# Antibody Fv designs against a Neisseriales Cro/CI family transcriptional regulator

Target: MKKSIVLAYFGGVTKTANALKVKQPSVSLWPDELPFSVLGRIAHFQPEAWRDLAGSELVSKPPSGDDSIE

Starting Fv, numbered sequentially along each chain: VH: QVQLQESGPGLVKPSETLSLTCTVSGYSISEIYQLGWIRQPPGKGLEWIGSIFSLGITGYNPSLKTRVTISVDTSKNQFSLKLSSVTAADTAVYYCARFQNYADEDDPDEDGQEDIWGQGTMVTVSS VL: QSALTQPPSASGSPGQSVTISCTGTSSDFGRYGLVSWYQQHPGKAPKLMIYEDSERPSGVPDRFSGSKSGNTASLTVSGLQAEDEADYYCSSDTYAKSYVFGGGTKLTVL

All structures and binding outcomes here were computed, not measured.

Design 1. With heavy-chain E to A at position 105 and light-chain Y to R at 95, K to N at 97 and Y to R at 99, the complex was predicted to form far more readily. In CDR-H3, A105 kept the backbone hydrogen bond to target K21 and traded target V22 for K23. In CDR-L3, N97 still lay against target F36, R95 grazed target P35, and R99 made no steady contact. The pose shifted, bringing heavy-chain Q34 and S51 onto target F36 and light-chain L34 onto target Q24. No single swap could be credited, and all four entered the template.

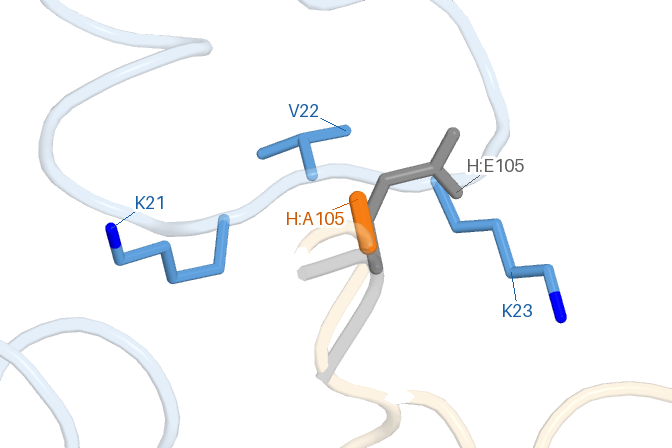
Heavy-chain E to A at 105 beside target K21, V22 and K23, with the old side chain gray, the new one orange and the target blue. These views use one predicted model apiece and draw its polar contacts as dashes; only those that persist from model to model count as bonds in the text.

Design 2. Heavy-chain A to W at position 103 and D to Y at 106, with light-chain Y to F at 32 and D to H at 93, weakened predicted binding greatly. No reliable pose emerged. In the template, heavy-chain D106 formed a salt bridge with target K21 and light-chain D93 hydrogen-bonded to target S37, so losing these carboxylates may have been costly.

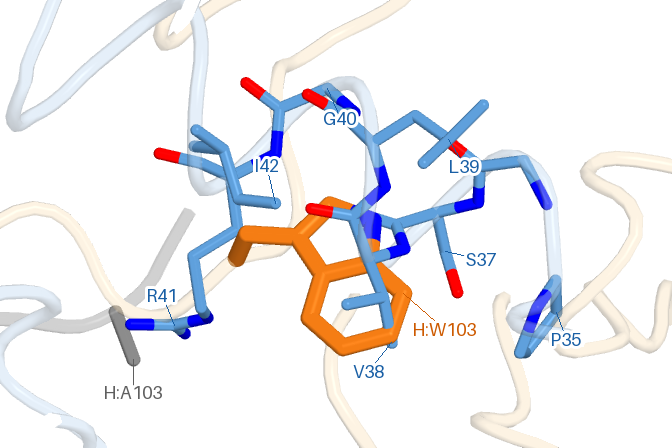
Heavy-chain A to W at 103, overlaid on the template's pose, near target P35 through I42.

Design 3. The variant with heavy-chain F to L at position 53, G to K at 56 and Q to L at 113, plus light-chain Y to L at 32, was predicted to perform far worse than the template. In CDR-H2, F53 had nestled among target F36, L39, G40 and W50. The smaller leucine lost F36, perhaps leaving this hydrophobic patch underfilled. The pose shifted, and heavy-chain I57 left target A54 and E57.

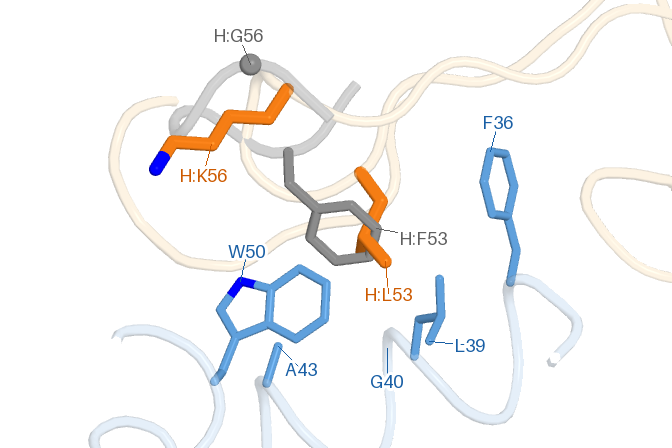
Heavy-chain F to L at 53 and G to K at 56, with target F36, L39, G40, A43 and W50.

Design 4. With heavy-chain Y to L at position 102 and D to H at 111, the complex was predicted to form less readily. Y102 in CDR-H3 had covered target G40, R41, H44 and F45, and leucine no longer reached G40. A flat ring probably suits the surface that a glycine leaves exposed. Position 111 made no steady contact before or after.

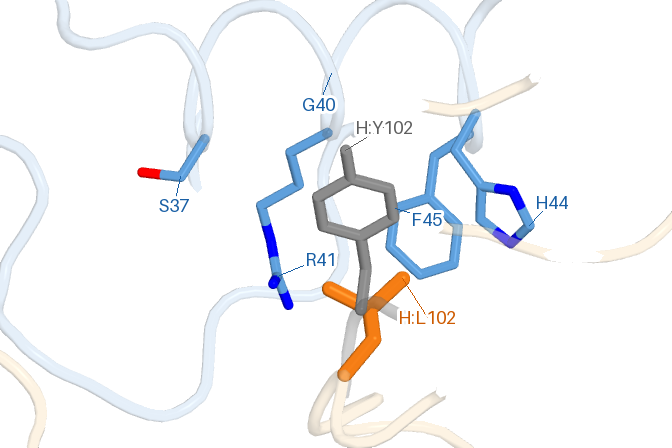
Heavy-chain Y to L at 102, with target S37, G40, R41, H44 and F45.

Design 5. In CDR-H3, heavy-chain Y to V at position 102 and D to S at 106 sharply weakened predicted binding. Valine, like leucine, lost target G40. Serine still touched target K21 but could not form the salt bridge, which may have deepened the loss.

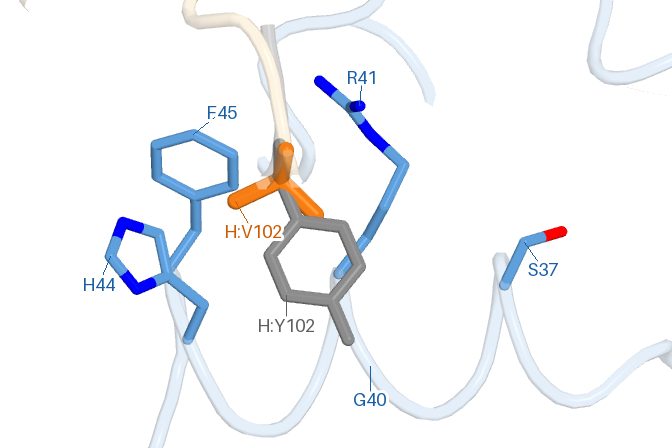
Heavy-chain Y to V at 102, with target S37, G40, R41, H44 and F45.

Design 6. The variant with heavy-chain G to N at position 112 and light-chain L to P at 34 fared far worse than the template in the prediction. L34 in CDR-L1 had rested on target Q24 and P25, whereas proline met target S37 in a shifted pose. Light-chain E52 and D53 lost their hydrogen bonds to target Q24. Both swaps restrict the backbone and could have reshaped their loops.

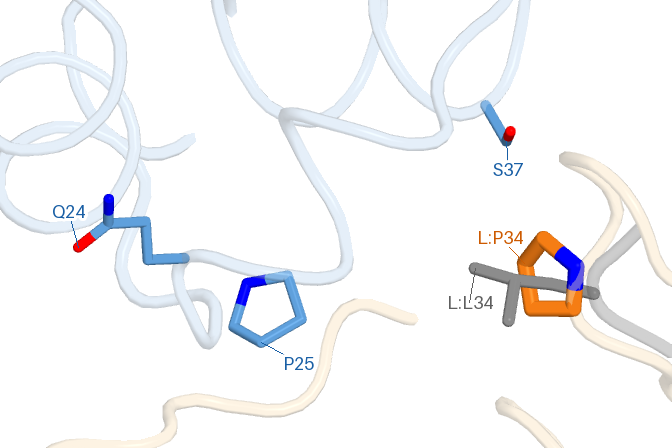
Light-chain L to P at 34, with target Q24, P25 and S37.

Design 7. With heavy-chain I to M at position 57 and light-chain Y to V at 32, the complex was expected to form less readily. I57 in CDR-H2 had spanned target F36, W50, A54, E57 and L58, while methionine touched only F36 and L39. The branched isoleucine seemed the better fit. V32 added target L29 and W30, but the light chain's hydrogen bonds to target Q24 disappeared.

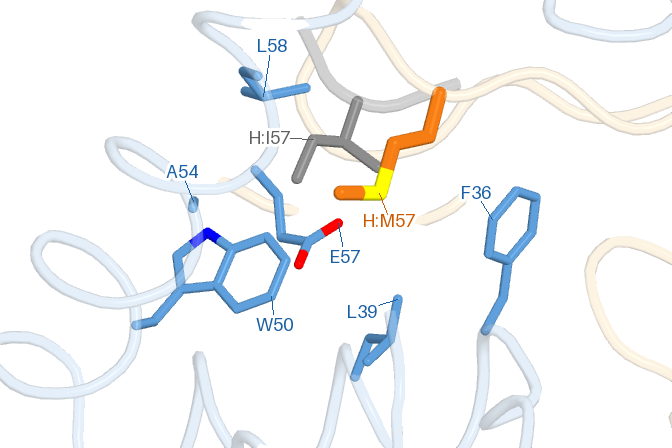
Heavy-chain I to M at 57, with target F36, L39, W50, A54, E57 and L58.

Design 8. Heavy-chain Q to F at position 34, D to T at 111 and Q to N at 113, with light-chain E to S at 52, greatly weakened computed binding. The pose could not be trusted. Serine removed the charge that had paired light-chain E52 with target R41, and phenylalanine may have fitted poorly where heavy-chain Q34 had met target F36.

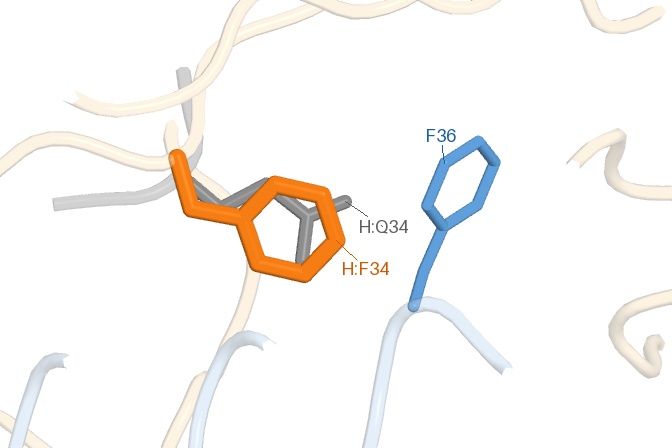
Heavy-chain Q to F at 34, with target F36.

Design 9. The variant with heavy-chain S to R at position 51 and F to Y at 53, plus light-chain R to T at 31 and Y to L at 32, was predicted to fall far below the template. Its placement was uncertain. Heavy-chain S51 and F53 had both touched target F36, a hydrophobic site probably ill suited to a long charged side chain or an extra hydroxyl.

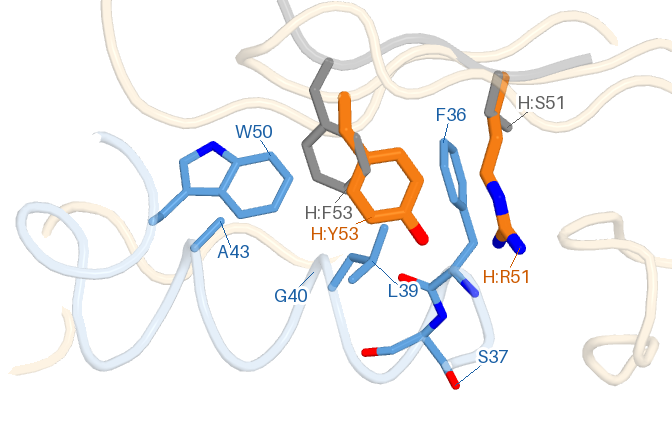
Heavy-chain F to Y at 53 and S to R at 51, overlaid on the template's pose, near target F36, L39, G40 and W50.

Design 10. With heavy-chain I to Y at position 32, Q to V at 34, F to W at 53 and G to Y at 56, the modelled complex formed far less readily. The Fv took a different pose. W53 touched target F36 and S37 but missed L39, G40 and W50, while V34 lost target F36 and Y32 met target H44 instead of A43. The larger rings may not have fitted the earlier arrangement.

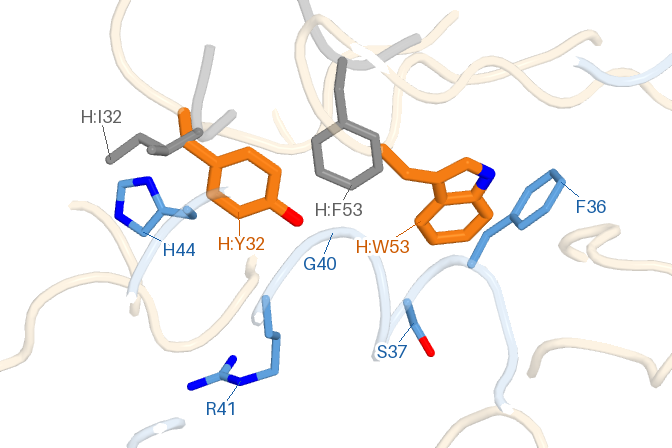
Heavy-chain F to W at 53 and I to Y at 32, with the template overlaid on the new pose, near target F36, S37, G40, R41 and H44.

Design 11. In CDR-H2, heavy-chain I to N at position 57 and T to M at 58 weakened predicted binding. The polar asparagine only brushed target F36, L39 and W50, while position 58 stayed peripheral. As with methionine, the grip on target A54, E57 and L58 was gone, again suggesting that isoleucine's shape mattered.

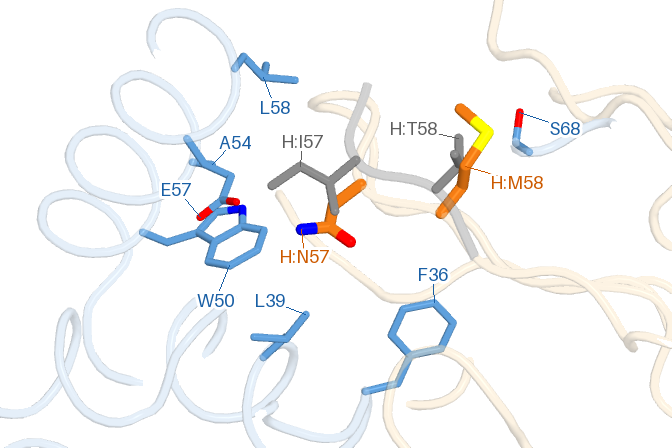
Heavy-chain I to N at 57 and T to M at 58, near target F36, L39, W50, A54, E57 and L58.

Design 12. The variant with heavy-chain Y to D at position 33 and light-chain Y to W at 32 was predicted to perform better than the template. In CDR-L1, tryptophan kept target P31 and also reached P35, while light-chain R31 settled onto target L29. Prolines stack well against aromatic rings, so the broad indole plausibly helped. Heavy-chain position 33 made no steady contact either way, though an indirect effect remained possible. Both swaps entered the template.

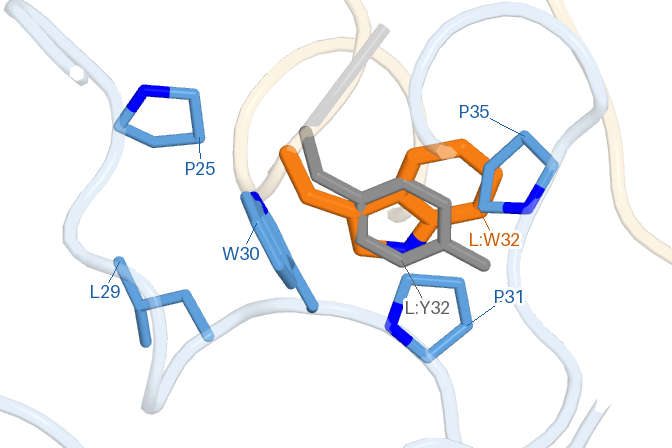
Light-chain Y to W at 32, with target P25, L29, W30, P31 and P35.

Design 13. With heavy-chain Q to P at position 100 and light-chain N to K at 97, the complex was predicted to form far less readily. No dependable pose was found. Lysine at 97 had sat against target F36 in the starting Fv, so suspicion fell more on the proline, which could have distorted CDR-H3.

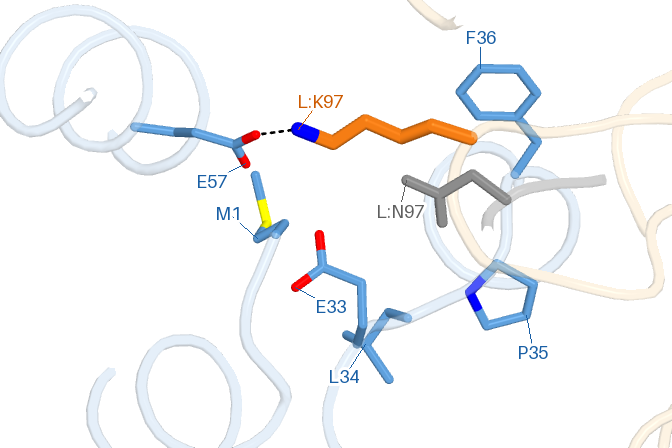
Light-chain N to K at 97, near target E33, L34, P35, F36 and E57.

Design 14. Heavy-chain Q to Y at position 34, Q to P at 100, D to G at 104 and D to E at 106 weakened predicted binding by a large margin. The pose shifted. G104 and E106 made backbone hydrogen bonds to target K23 and K21, respectively, but position 104 left target F45 and the K21 salt bridge vanished despite the retained charge. Heavy-chain E31 also lost target W50 and R51. The proline was again a possible cause.

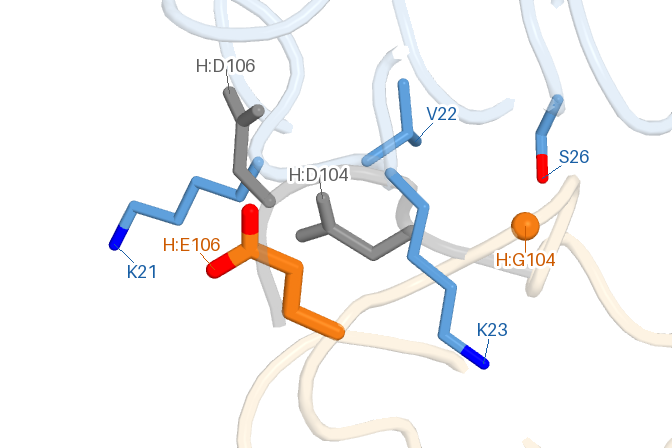
Heavy-chain D to G at 104 and D to E at 106, with the template overlaid on the new pose, near target K21, V22, K23 and S26.

Design 15. The variant with heavy-chain Y to N at position 102 and light-chain N to M at 97 was predicted to perform far worse than the template. It gave no credible pose. Losing the ring over target G40, R41, H44 and F45 was a likely cause, consistent with designs 4 and 5, although the swap beside target F36 may have contributed.

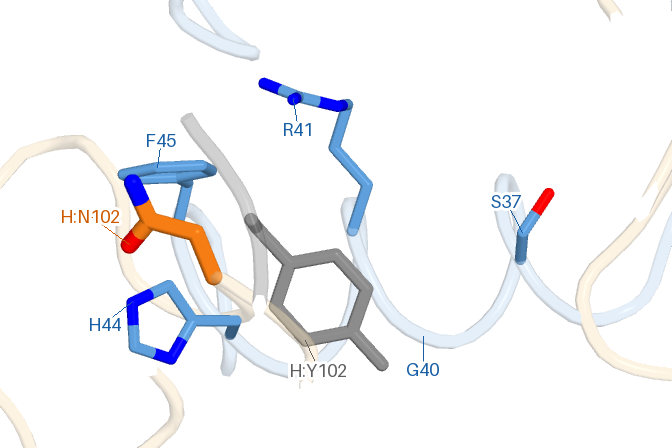
Heavy-chain Y to N at 102, overlaid on the template's pose, near target S37, G40, R41, H44 and F45.

Design 12, which also carried the swaps of design 1, was the best overall, with a confidently modelled interface and far better predicted binding than the starting Fv.

Final Fv: VH: QVQLQESGPGLVKPSETLSLTCTVSGYSISEIDQLGWIRQPPGKGLEWIGSIFSLGITGYNPSLKTRVTISVDTSKNQFSLKLSSVTAADTAVYYCARFQNYADADDPDEDGQEDIWGQGTMVTVSS VL: QSALTQPPSASGSPGQSVTISCTGTSSDFGRWGLVSWYQQHPGKAPKLMIYEDSERPSGVPDRFSGSKSGNTASLTVSGLQAEDEADYYCSSDTRANSRVFGGGTKLTVL

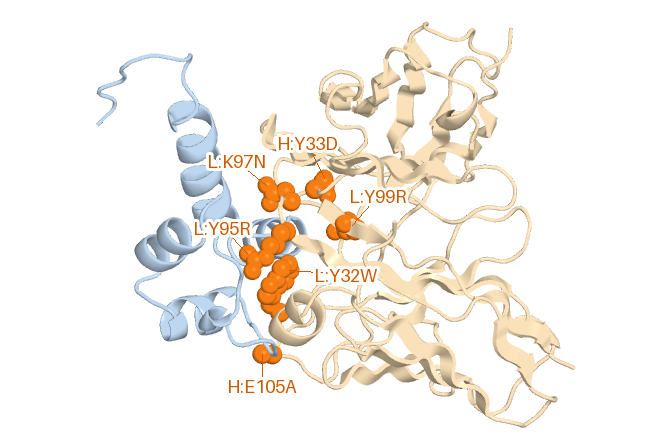
The final complex, with the target pale blue, the Fv pale orange and side chains that differ from the start as orange spheres.

The predictions favored close-fitting hydrophobic side chains on the target's helices: heavy-chain F53 and I57 around target F36 and W50, and heavy-chain Y102 over target G40, R41, H44 and F45. On the target's loops, they favored light-chain W32 against P31 and P35, light-chain L34 against Q24 and P25, and a heavy-chain backbone hydrogen bond from position 105 to K21, for which alanine sufficed. Acidic side chains supplied the polar contacts, with heavy-chain D106 meeting target K21 and light-chain E52 and D93 meeting target R41 and S37.

The predictions disfavored replacing heavy-chain F53, I57 or Y102, removing those acids, adding bulk at heavy-chain 34 or 51, and placing proline at heavy-chain 100 or light-chain 34. Every design combined swaps, so each preference remained an inference, best supported where different replacements at one position fared alike.